Interviewer: The target is a bacterial CENP-V/GFA domain-containing protein: MALLTHRGSCHCGAVRFEVDADLEAGTLRCNCSICRKTRAWLALVPADRFRLLAGEEMLADYRFGPGRIRHRFCRSCGVRPFGMSTDGRSVAVQITCLDDLSPEQLAALPIVYVDGANDRFDRPPALTSWL

The starting antibody Fv, with heavy chain (HC) and light chain (LC) each numbered sequentially, is: VH: EVQLVQSGAEVKKPGASVKVSCKASGYKFTDGNIYWVRQAPGQGLEWIGEINPETDYTNFNEKFKSRATLTVDTSTSTAYLELSSLRSEDTAVYYCARNYKEHYWGQGTLVTVSS VL: DIQMTQSPSSLSASVGDRVTITCKASQNVFGFLAWFQQKPGKAPKGLIYSATLLQSGVPSRFSGSGSGTDFTLTISSLQPEDFATYYCQQLFGYPFTFGQGTKVEIK

Designer: Every structure and binding outcome here is computed, not measured.

Interviewer: LC G93, in CDR-L3, has no steady contact with the target. What does G to Y at position 93 do?

Designer: It is predicted to bind far worse. The tyrosine meets target F121 and hydrogen-bonds to the D119 backbone, but LC Q27, N28 and F30 each lose contacts. The ring may fit only at the expense of CDR-L1.

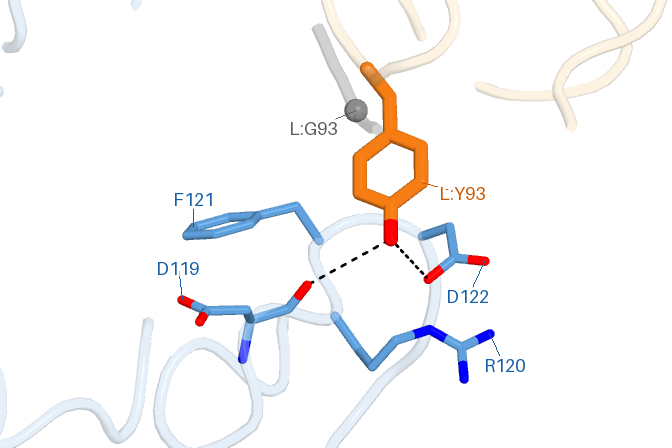
LC G to Y at position 93 near target D119 and F121, with the old side chain gray, the new one orange and target residues blue. Here and below, any dashes link polar atoms that lie close in one sampled model; some don't hold up in repeat predictions, and the text doesn't count them.

Interviewer: HC Y57 lies against target P66 and R68, and HC N99 against R89. What about Y to D at position 57 with N to E at position 99?

Designer: The pair is predicted to stabilize the complex and becomes the current lead. D57 forms a salt bridge with R68, and E99 with R89. Matching arginines with acids probably helps, though the substitutions' separate shares are unknown.

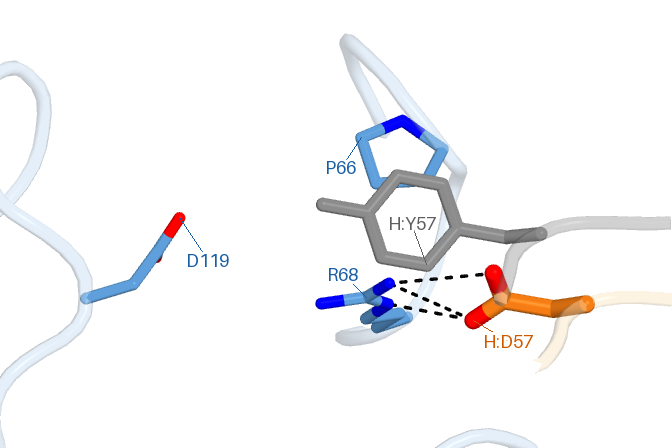
HC Y to D at position 57, with target P66, R68 and D119.

Interviewer: LC L53, in CDR-L2, rests on target D48. And L to F at position 53?

Designer: Predicted binding is about the same, so leucine stays. The ring touches both D48 and R49, but extra nonpolar surface seems to offer these charged residues little.

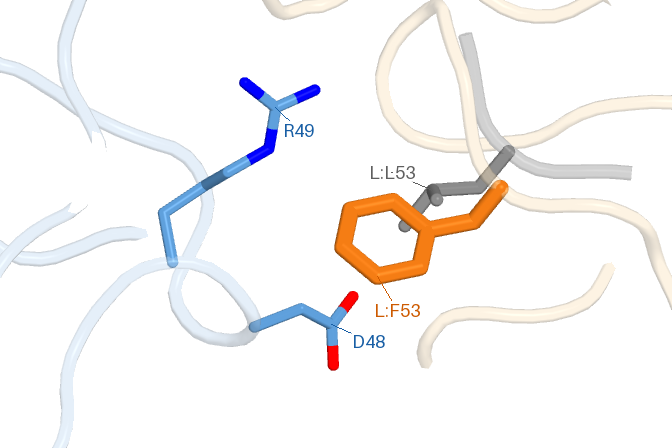
LC L to F at position 53, with target D48 and R49.

Interviewer: LC F30 covers target G26, T27, L28 and V112, while framework LC Y49 grazes D48. Suppose we combine F to T at position 30 and Y to F at position 49?

Designer: That is predicted to destabilize the complex severely, and no reliable binding arrangement emerges. I suspect threonine is too small for that nonpolar patch, but the substitutions aren't separated.

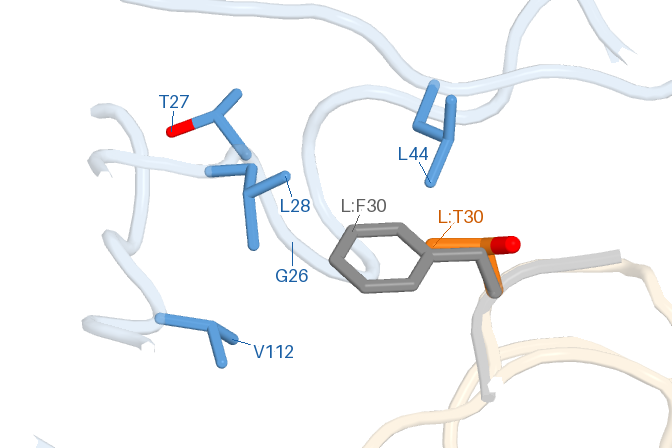
LC F to T at position 30, overlaid on the earlier design's pose, with target G26, T27, L28, L44 and V112.

Interviewer: Back at LC G93, with no steady partner, how does G to L at position 93 fare?

Designer: This variant is predicted to bind better and takes over as the current lead. Leucine settles against target F121, and LC F30 gains contact with L44. Smaller and more flexible than tyrosine, leucine plausibly supplies hydrophobic contact with less disturbance.

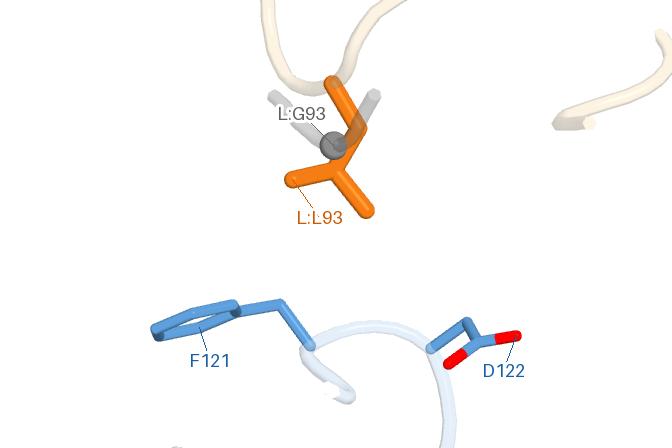
LC G to L at position 93, with target F121 and D122.

Interviewer: HC N59 brushes target R68, LC Q27 hydrogen-bonds to the F121 backbone and touches D122, and LC L93 contacts F121. What of N to Y at position 59, Q to R at position 27 and L to W at position 93?

Designer: Together they are predicted to bind worse. Y59 hydrogen-bonds to R68, but R27 loses the backbone bond and touches D122 without a salt bridge. W93 still meets F121. Another large ring there may fit poorly, though any of the three could be responsible.

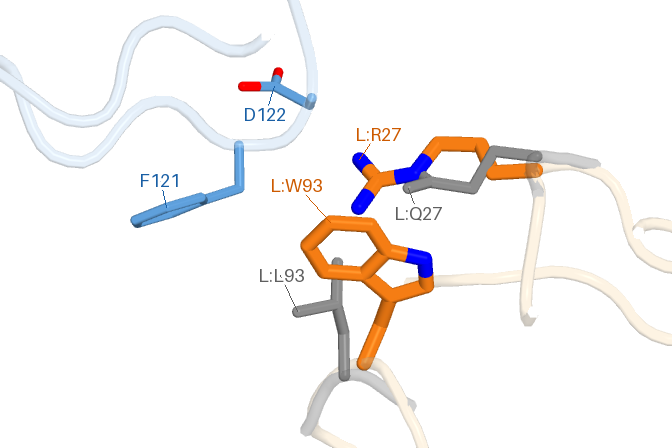
LC Q to R at position 27 and L to W at position 93, with target F121 and D122.

Interviewer: LC G31, in CDR-L1, only skims target P46. What happens with G to N at position 31?

Designer: The complex is predicted to be strongly destabilized, and the model finds no convincing placement. Glycine may permit a close approach or a loop shape that a side chain hinders, but there are no dependable contacts to confirm it.

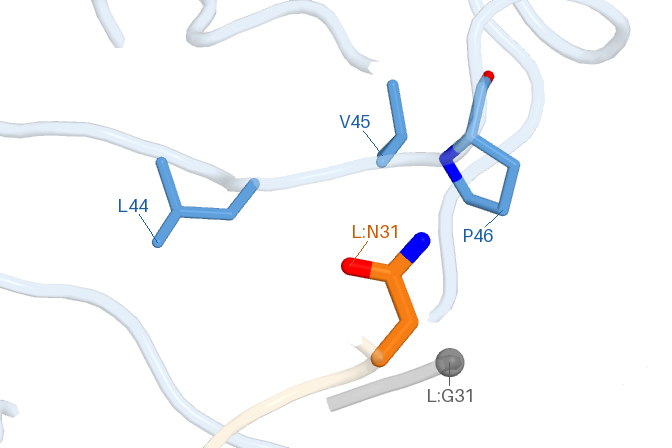
LC G to N at position 31, with target L44, V45 and P46.

Interviewer: Take that same glycine by P46, plus LC F96, which leans on target R89. How about G to D at position 31 and F to Y at position 96?

Designer: The variant is predicted to bind worse. D31 contacts P46 and forms a salt bridge with R49, and Y96 adds a hydrogen bond to R89, but LC S67 loses its bond to target D22. The new polar contacts may not repay the cost of replacing glycine.

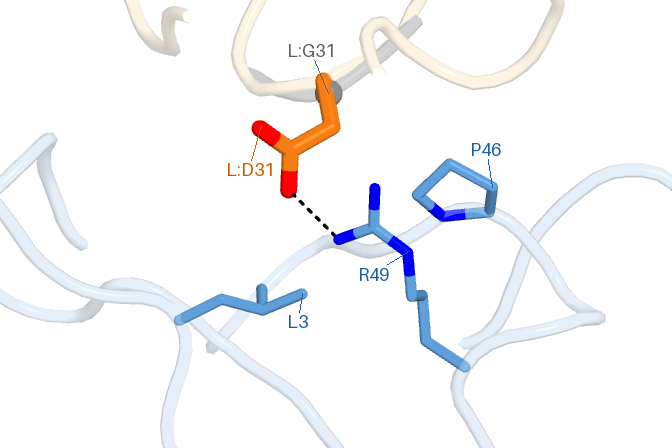
LC G to D at position 31, with target L3, P46 and R49.

Interviewer: HC E50 has a salt bridge with target R89, and LC T52 lightly touches L3 and R49. What comes of E to Q at position 50 and T to S at position 52?

Designer: Predicted stability hardly changes, and neither is kept. Q50 gives up the bridge and just grazes target D87, while S52 hydrogen-bonds to R49. Gains and losses may cancel.

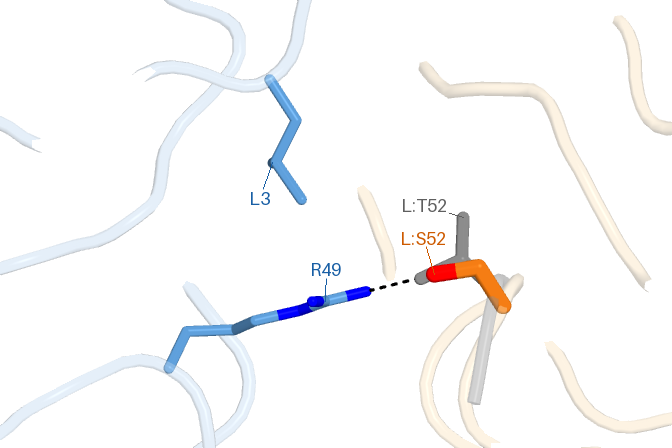
LC T to S at position 52, with target L3 and R49.

Interviewer: LC F30 now sits on target L28 and L44, with G31 still skimming P46. What if we pair F to M at position 30 with G to D at position 31?

Designer: Much worse binding is predicted. D31 again bridges to R49, but M30 touches G26 and L28 without reaching L44, and LC N28 loses V112. Methionine may be a poor substitute for the flat ring, although the glycine is gone too.

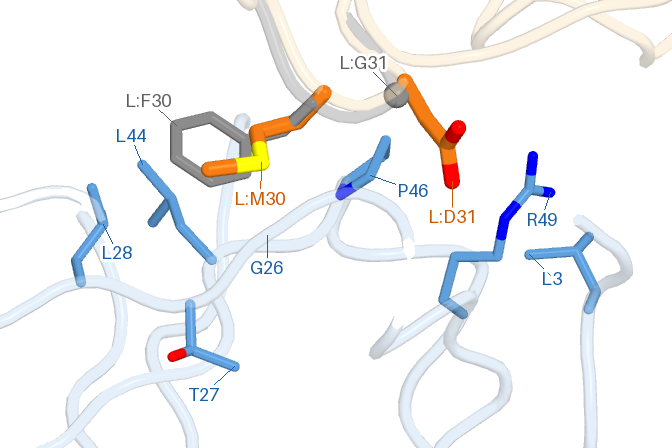
LC F to M at position 30 and G to D at position 31, with target residues including G26, L28, L44, P46 and R49.

Interviewer: HC K28 has no steady contact, HC N33 grazes target D87 and R89, and LC L53 rests on D48. Consider K to T at position 28, N to I at position 33 and L to R at position 53.

Designer: These are predicted to stabilize the complex, and all three enter the current lead. R53 forms a salt bridge with D48, while T28 and I33 engage no more than their predecessors. LC Y94 gains a hydrogen bond to R89, and HC D57 loses its bridge to R68. Charge pairing at D48 is a plausible explanation, though it isn't isolated.

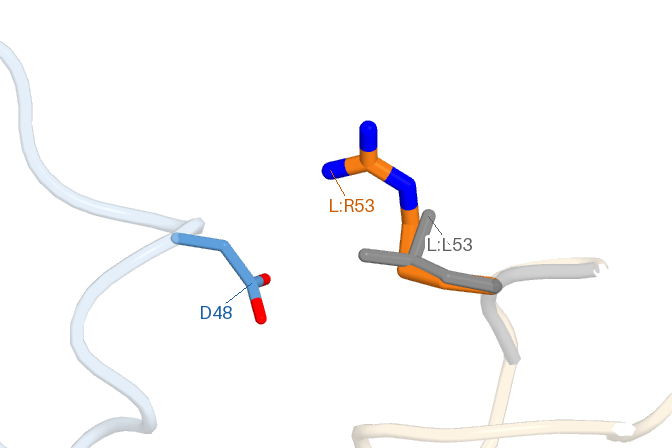
LC L to R at position 53, with target D48.

Interviewer: LC F30 contacts target L28, L44 and V112, LC F32 contacts L44, V45, P46 and S90, and LC R53 pairs with D48. What about F to R at position 30, F to M at position 32 and R to H at position 53?

Designer: They are predicted to destabilize the complex greatly. R30 hydrogen-bonds to the G26 backbone but loses V112, M32 loses V45, and H53 scarcely reaches D48. Poorer nonpolar coverage and the missing salt bridge could both contribute.

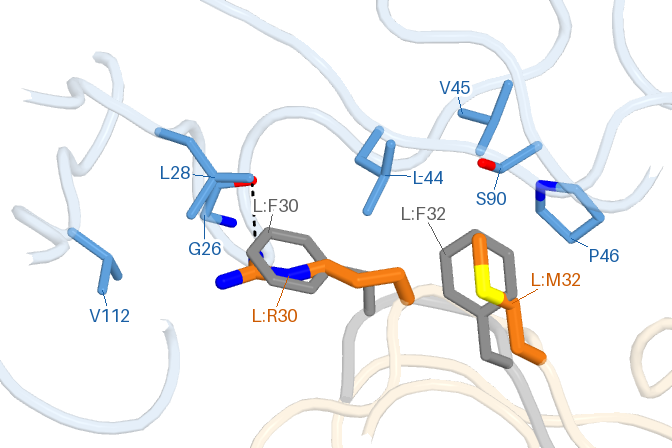
LC F to R at position 30 and F to M at position 32, with target residues including G26, L28, L44, V45 and V112.

Interviewer: HC E99, in CDR-H3, makes a salt bridge with target R89. And E to Y at position 99?

Designer: With tyrosine, the design is predicted to bind worse. The ring lies against R89 but cannot match its charge, and LC Y94 loses its bond to that arginine. As a lone substitution, this supports the value of the acid.

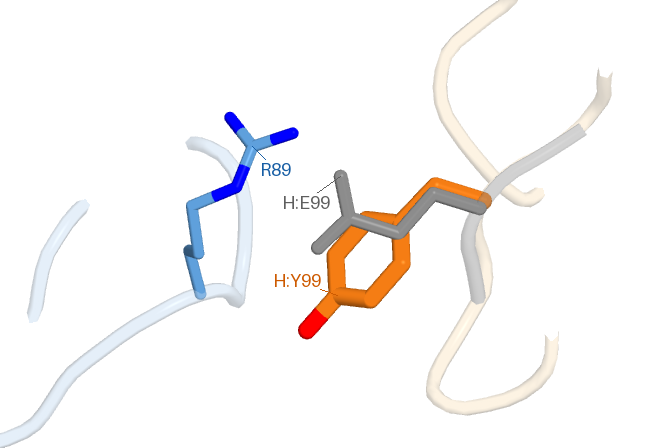
HC E to Y at position 99, with target R89.

Interviewer: LC Y94 hydrogen-bonds to target R89. What does Y to F at position 94 do?

Designer: Binding is predicted to be essentially unchanged, so tyrosine remains. Without the hydroxyl, the ring has only a glancing contact with R89, suggesting that this hydrogen bond contributes little.

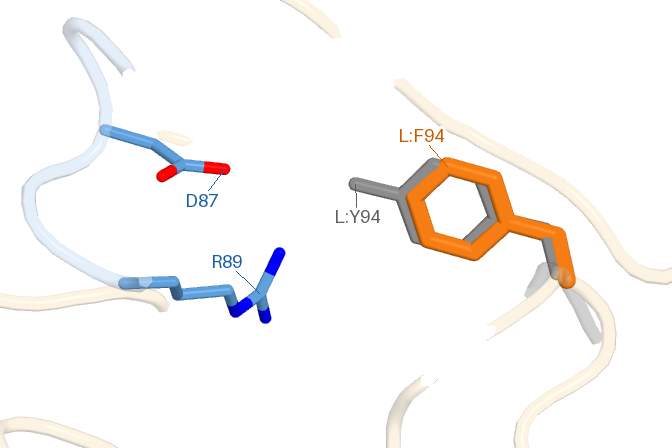
LC Y to F at position 94, with target D87 and R89.

Interviewer: LC N28 hydrogen-bonds to the target's A25 backbone and touches V112, LC Y49 grazes D48, and LC Y94 bonds to R89. How do N to Y at position 28, Y to H at position 49 and Y to W at position 94 fare?

Designer: That variant is predicted to bind far worse. Y28 keeps V112 but loses the backbone bond, H49 still just brushes D48, and W94 contacts R68 instead of R89. Since the bond from position 94 seems dispensable, I suspect the loss at A25, though tryptophan's bulk or the framework substitution could also matter.

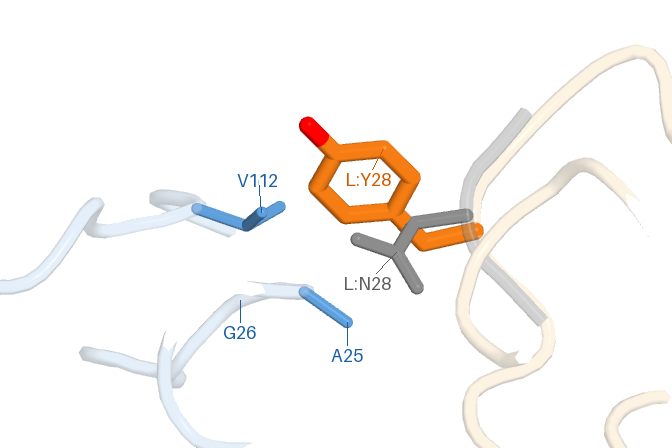
LC N to Y at position 28, with target A25, G26 and V112.

Interviewer: Which design comes out best overall?

Designer: The current lead, predicted to bind far better than the start. It carries HC T28, I33, D57 and E99, with LC R53 and L93: VH: EVQLVQSGAEVKKPGASVKVSCKASGYTFTDGIIYWVRQAPGQGLEWIGEINPETDDTNFNEKFKSRATLTVDTSTSTAYLELSSLRSEDTAVYYCAREYKEHYWGQGTLVTVSS VL: DIQMTQSPSSLSASVGDRVTITCKASQNVFGFLAWFQQKPGKAPKGLIYSATRLQSGVPSRFSGSGSGTDFTLTISSLQPEDFATYYCQQLFLYPFTFGQGTKVEIK

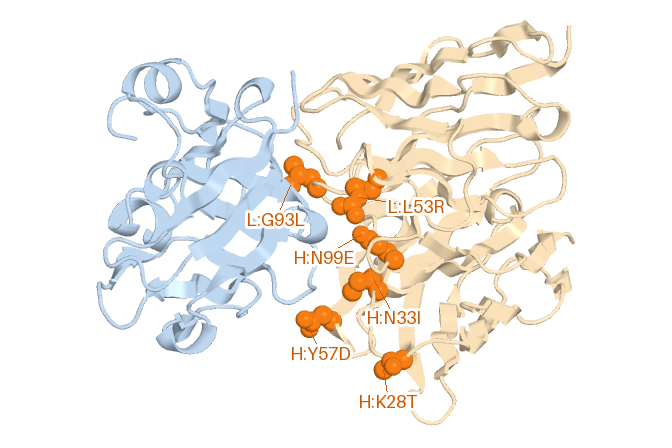
The whole final complex, with the target pale blue, the binder pale orange and side chains that differ from the start as orange spheres.

Interviewer: What does this target want from a binder?

Designer: The predictions favor a nonpolar core flanked by matched charges. LC F30 and F32 cover target L28, L44, V45, P46 and V112, while LC L93 gives F121 a moderately sized aliphatic partner. Glycine is favored at LC 31, and asparagine at LC 28 preserves the bond to the A25 backbone. Target R89 suits an acid at HC 99, and D48 appears to suit arginine at LC 53. The case for HC D57 is less clear, as its bridge to R68 comes and goes.

The predictions argue against large aromatics at LC 93 and against replacing LC G31. Every variant lacking LC F30 also fares badly, though always with other substitutions present. An added hydrogen bond or salt bridge seems of little use if it costs the fit of CDR-L1.